The target is a SpoVT-AbrB domain-containing protein from Archaea.

Target sequence: MDIVTQVSDTTVIEGKSKLMNRPSRSKGKLYDKYFVYVPSEVARDSNFPFKSGDEVIVRIDPENKCLVIKKYTEEP

Starting minibinder, the first template: NDDDPGFFIEIEVDRETGEIRARILPASDAIDPDEFDAYVVLTRREENGEPVYVITPYPDGSNSSAAAQLQALLDAASQ

Predicted complex (target, then binder):
């Protein structure tokens, strides 16, 4: 298995990125906020599905202990 | 050239209910880059023919408070 397990015909699909956590309050409730930086080279990838201002669906995958971020597809 | 600063994925978690909302924001001055003191692995995968991005805690960043908070989030949601 000598092929990088990234998608074989595309661009940067795995990389180290940055995280910040900043709690906030709204209407008496505490919220945790996380900001994950997406470098421009990842964001410019033709396969990158997100654009500024997009809402996204986030799901926790407990088996892999990770967050899965996917584009929000609004059902008309 | 780094004229284009990229984006942030903003993830907001209600501590009481566990509800999670997220959106894509342009990188901006409102978010101080010095406050990014933890690392994650950002991996693109495919689910049902659609691209998804997976955010995994990065092992080398385990000393930061942000990494610890992310780990706590993942642990709490695993119940």
């Amino acid at each position: 298995m000598d092929i990088v397990t990234q998608v074989s015909d595309t661009t940067v699909i795995e990389g180290k990125s940055k995280l910040m956590n900043r709690p906030s309050r709204s209407k008496g409730k505490l919220y945790d906020k996380y900001f994950v930086y997406v470098p421009s080279e990842v964001a410019r990838d033709s396969n990158f599905p997100f654009k500024s201002g997009d809402e996204v669906i986030v799901r926790i995958d407990p088996e892999n202990k990770c967050l899965v971020i996917k584009k929000y597809t609004e059902e008309p | 050239n780094d004229d284009d600063p990229g984006f942030f994925i903003e993830i907001e978690v209600d501590r009481e209910t566990g509800e999670i909302r997220a959106r894509i924001l342009p990188a901006s001055d409102a978010i101080d880059p010095d406050e990014f003191d933890a690392y994650v692995v950002l991996t693109r995968r495919e689910e049902n023919g659609e691209p998804v991005y997976v955010i995994t805690p990065y092992p080398d960043g385990s000393n930061s408070s942000a990494a610890a908070q992310l780990q706590a989030l993942l642990d709490a949601a695993s119940q």

Every structure and effect on binding described here comes from computation, not from experiment.

Trial 1 makes the binder swaps V41N+P51T+Q69R. The old residues rest on target E14, P49 and Y34, respectively. Binding under these swaps is predicted to be preserved, and the template stays. R69 keeps target Y34 and adds a hydrogen bond to target N21, while N41 and T51 only graze the surface, so gains and losses may cancel.

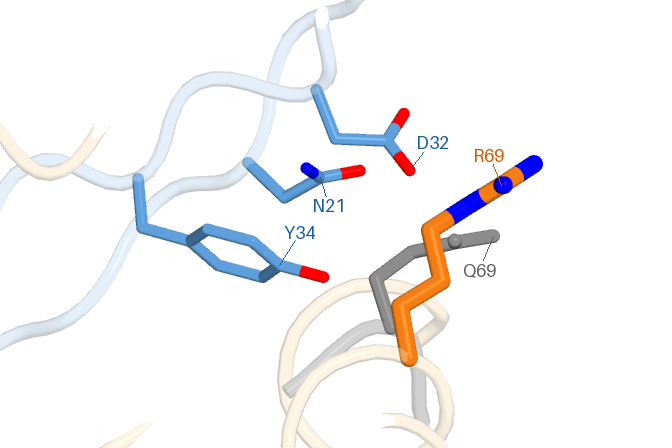
Q69R beside target N21, D32 and Y34, with the old side chain gray, the new one orange and target residues blue. Dashes in these pictures mark polar contacts in a single prediction; a bond that most other predictions lack is treated as absent in the text.

Trial 2 is D4N+F8M+F36A. Binder D4 hardly reaches the target, F8 lies on target Y37, and loop residue F36 covers target K18, L19, M20 and F35. Predicted binding persists about unchanged, and the swaps are dropped. N4 makes no lasting contact, M8 shifts to target F35, and A36 retains only target K18. Neither ring seems essential.

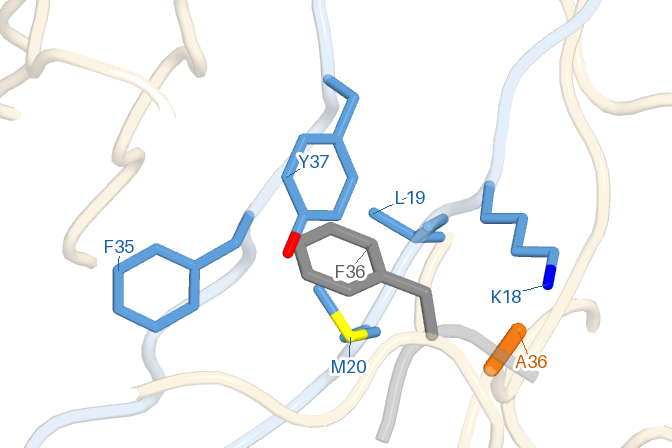
F36A beside target K18, L19, M20 and F35.

Trial 3 is R21M+D32S+I55F. Binder R21 and D32 make little or no contact, while I55, in strand 4, sits against target V36 and I69. The modelled interaction is weakened, so the template stands. F55 keeps those partners, but neighboring strand 3 loses contacts with target L19 and V38. The larger ring may crowd this hydrophobic patch.

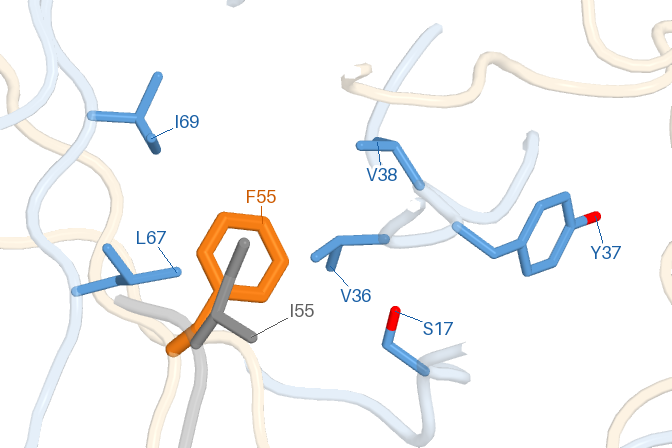
I55F among target V36, V38, L67 and I69.

Trial 4 is F36M+V41E. Binder F36 covers target K18 through M20 and F35, and V41, in strand 3, touches target E14. This binder is predicted to outperform the template and replaces it. M36 trades target F35 for Y37 and adds a backbone hydrogen bond to target K18. E41 sits near the like charge of target E14, so the flexible methionine seems the likelier contributor, though neither swap is tested alone.

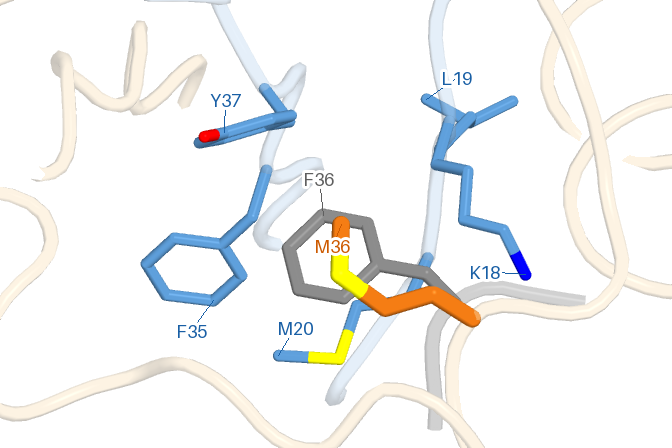
F36M beside target K18, M20, F35 and Y37.

Trial 5 is I20V+Y39L+E47D. Binder I20 touches target V58 and I60, Y39 lies along target K16 and K18, and E47 forms a salt bridge with target R59. Predicted recognition is poorer than in the template, which stays. Each smaller side chain loses a partner: target I60, K16 and R59, respectively. Lost reach may be responsible, but no single swap can be blamed.

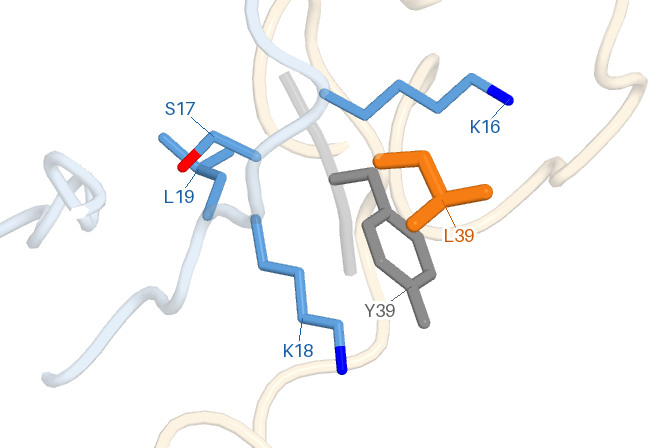
Y39L beside target K16 and K18.

Trial 6 is M36F+E46D+L70Q. Binder M36 spans target K18 through M20 and Y37, E46 skims target S8, and helix residue L70 meets target Y34. Binding is predicted to be severely impaired, and the swaps are discarded. F36 shifts toward target K16 and S17, D46 pairs with target K70, and Q70 hydrogen-bonds to the backbone of target K65. A polar glutamine against hydrophobic target L67 may be costly, as may reversing the earlier methionine swap.

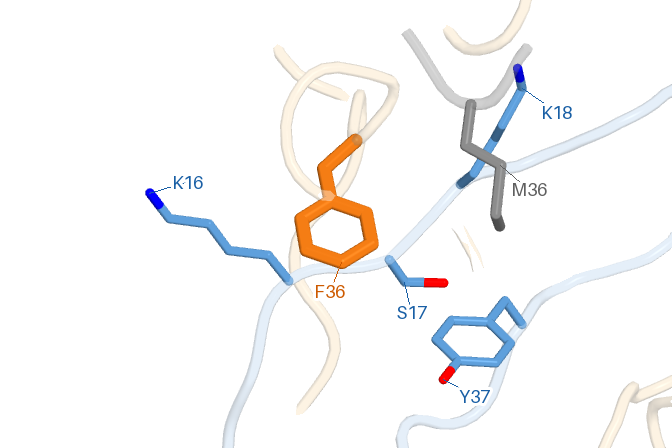
M36F near target K16, S17, K18 and Y37, with the old binder overlaid on the new pose.

Trial 7 is A30P+M36L. Binder A30 has no stable partner, while M36 packs around target K18 and hydrogen-bonds to it through the backbone. Modelled binding deteriorates, so the template is kept. P30 stays out of contact, and L36 holds only target K18 and M20, without the hydrogen bond. Branched leucine may fit less well than methionine, or proline may constrain the loop.

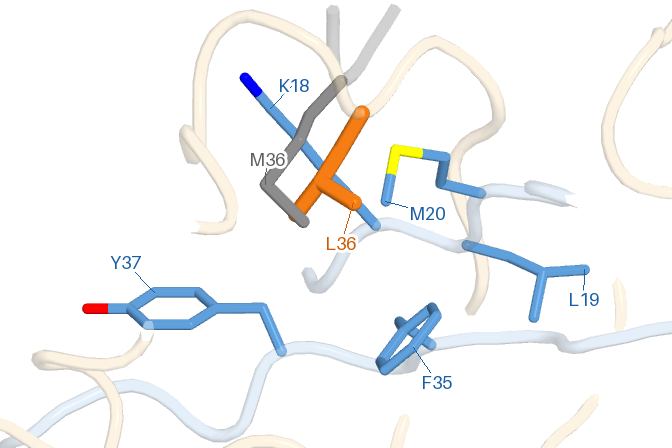
M36L beside target K18, L19, M20 and Y37.

Trial 8 is Y39L+I55F. Binder Y39 rests on target K16 and K18, and I55 on target V36 and I69. The computed interaction is weakened, and neither swap is kept. L39 loses target K16, F55 adds target S17, and binder V40 loses target L19 and V36. Both swaps also appear in earlier setbacks, suggesting that the original shapes fit better.

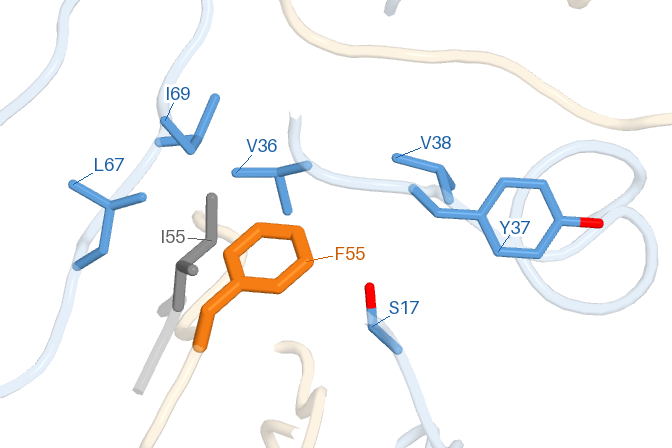
I55F among target S17, V36, L67 and I69.

Trial 9 is E10D+D32Y+Y53A. Binder E10 touches target F35, D32 is unengaged, and Y53, in strand 4, nestles against target F48, P49 and F50. This binder is predicted to underperform the template and is set aside. D10 gains a salt bridge to target K33 and Y32 makes only glancing contact, while A53 loses target F48 and P49. Removing the ring from this hydrophobic patch is the likeliest cost.

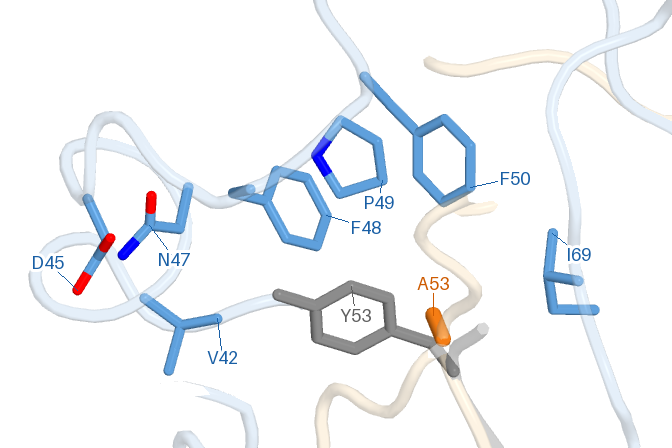
Y53A beside target F48, P49, F50 and I69.

Trial 10 is D14S+L42R. Binder D14 pairs with target K29, while L42 touches target S17 and bonds to the backbone of target G15. Predicted recognition about equals that of the template, which stays. S14 gives up the salt bridge, and R42 adds hydrogen bonds to target S17 and the I13 backbone. These may offset the loss of that bridge and of backbone bonds along binder strand 2.

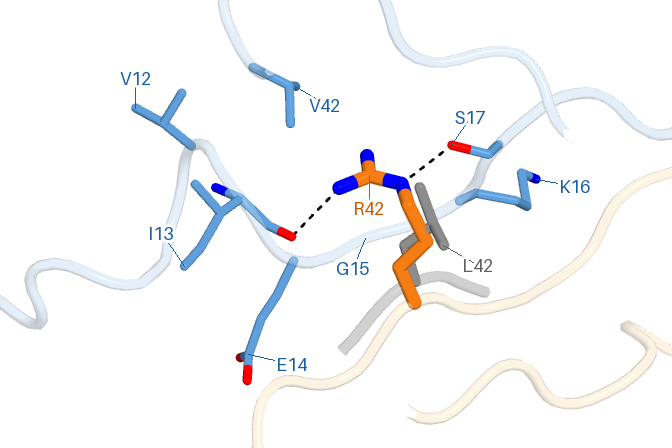
L42R beside target I13, G15, S17 and V42.

Trial 11 is I20W+V54R. Binder I20 lies against target V58 and I60, and V54 against target C66. Binding is expected to be preserved, and the template is unchanged. W20 exchanges target V58 for L67, while R54 stays on target C66, perhaps through its aliphatic stem. Both positions appear to have room for larger side chains.

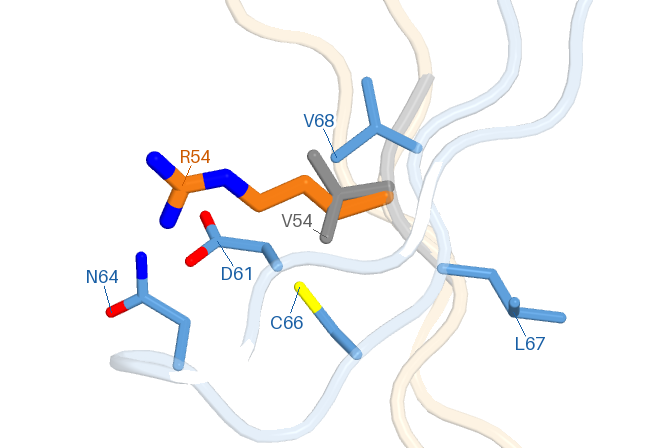
V54R beside target D61, C66 and V68.

Trial 12 is G6V+F7R+A38G. Binder G6 brushes target V38 and S40, F7 begins strand 1 against target A43 and S52, and A38 touches target L19. Predicted binding improves, making this the template. V6 now packs against target V38, F48 and K51, and R7 lies on target Y37. R7 and G38 keep their backbone bonds. Valine may supply hydrophobic packing that glycine cannot, although its share is not isolated.

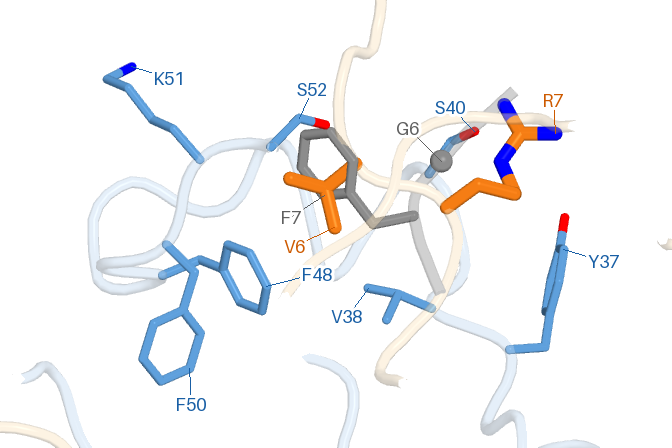
G6V+F7R among target Y37, V38, F48 and K51.

Trial 13 is D2P+P51V+Q69R. Binder D2 has no regular partner, P51 rests on target P49, and Q69 contacts target N21 and Y34. The modelled interaction is preserved, and the swaps are not carried forward. P2 hardly engages, V51 keeps target P49, and R69 adds a salt bridge to target D32. As in trial 1, the extra polar contact brings no evident gain, perhaps because water competes for it.

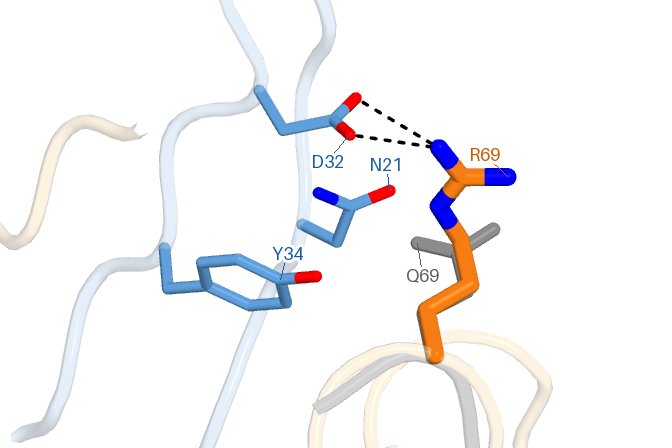
Q69R beside target N21, D32 and Y34.

Trial 14 is I20P+S78A. Binder I20 touches target V58, and S78, at the helix end, grazes target P62 and K65. This binder is predicted to perform like the template, which stays. P20 contacts target V58 and I60, and A78 settles on target P62. Proline often disrupts strands, but the retained nonpolar packing may suffice here.

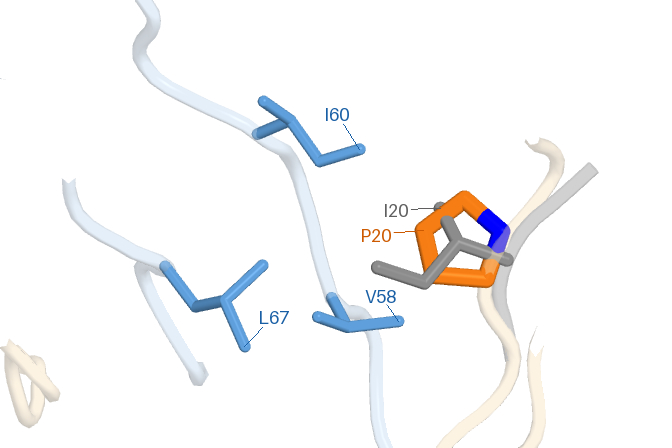
I20P beside target V58, I60 and L67.

Trial 15 is D14E+P33I+Y58D. Binder D14 contacts target K29 and Y31, while loop residues P33 and Y58 lie on target Y37 and K16, respectively. Computed recognition roughly matches that of the template, so nothing is adopted. E14 and I33 keep the same partners. D58 forms a salt bridge with target K16, which loses its packing against binder Y39. Charge pairing may merely replace the aromatic contacts.

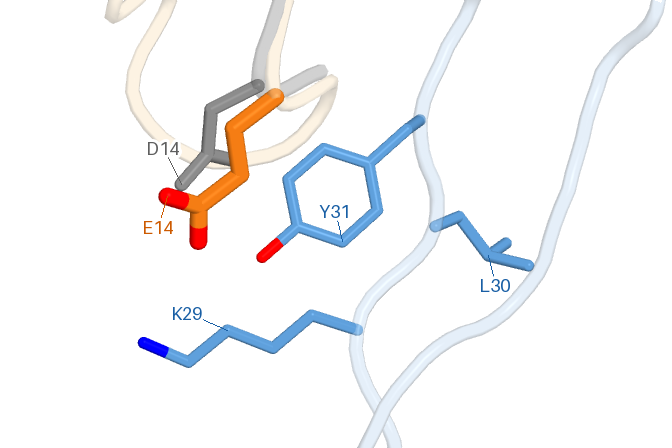
D14E beside target K29, L30 and Y31.

Trial 16 is D2P+D14E+P33I. Binder D2 is unengaged, D14 pairs with target K29 and touches target Y31, and P33 rests on target Y37. Binding is predicted to be improved, and the variant becomes the template. All three positions keep their contact patterns, which leaves the gain unexplained. Comparison with trial 15 suggests that adding P2 or retaining Y58 matters in this combination.

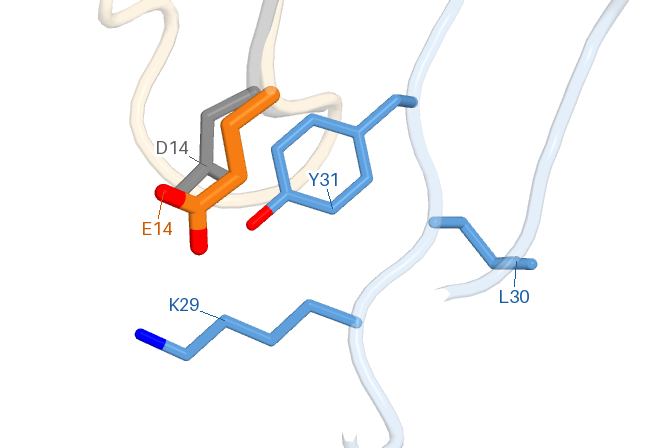
D14E with target K29, L30 and Y31.

The best design overall is that of trial 16, carrying D2P+G6V+F7R+D14E+P33I+F36M+A38G+V41E. Its predicted binding is far better than that of the starting binder.

Final sequence: NPDDPVRFIEIEVERETGEIRARILPASDAIDIDEMDGYVELTRREENGEPVYVITPYPDGSNSSAAAQLQALLDAASQ

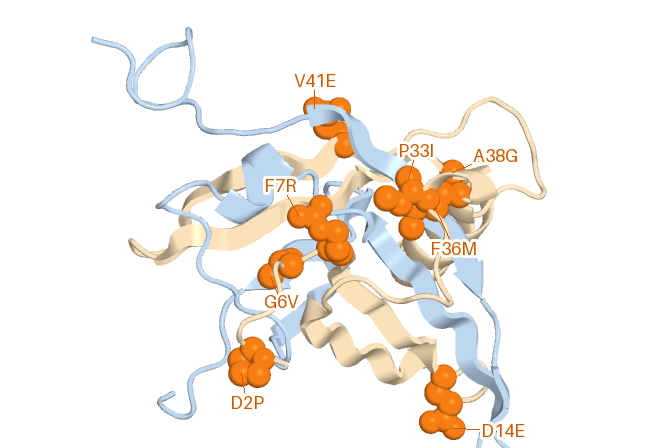
The final complex, with the target pale blue, the binder pale orange and side chains that differ from the start as orange spheres.

The predictions favor a binder that pairs its strands with the target's backbone: binder positions 7–15 along target L30–V38, 22–24 along target G53–V56, 37–42 along target G15–L19, and 53–55 along target L67–I69. On that frame they favor well-fitted hydrophobic side chains. These include binder V6 by target F48, flexible M36 over target K18–M20, aromatic Y53 against target F48–F50, compact I55 on target V36 and I69, and L70 by target Y34 and L67. Binder Y39 and Y58 lie along target K16, while acidic E14 and E47 reach target K29 and R59. Binder positions 20, 51, 54 and 69 appear more tolerant.

The predictions disfavor variants with leucine at binder position 36 or 39, alanine at 53, phenylalanine at 55, or glutamine at 70 together with phenylalanine at 36. Extra salt bridges do not reliably help. Because every trial combines swaps, each single-position preference remains an inference.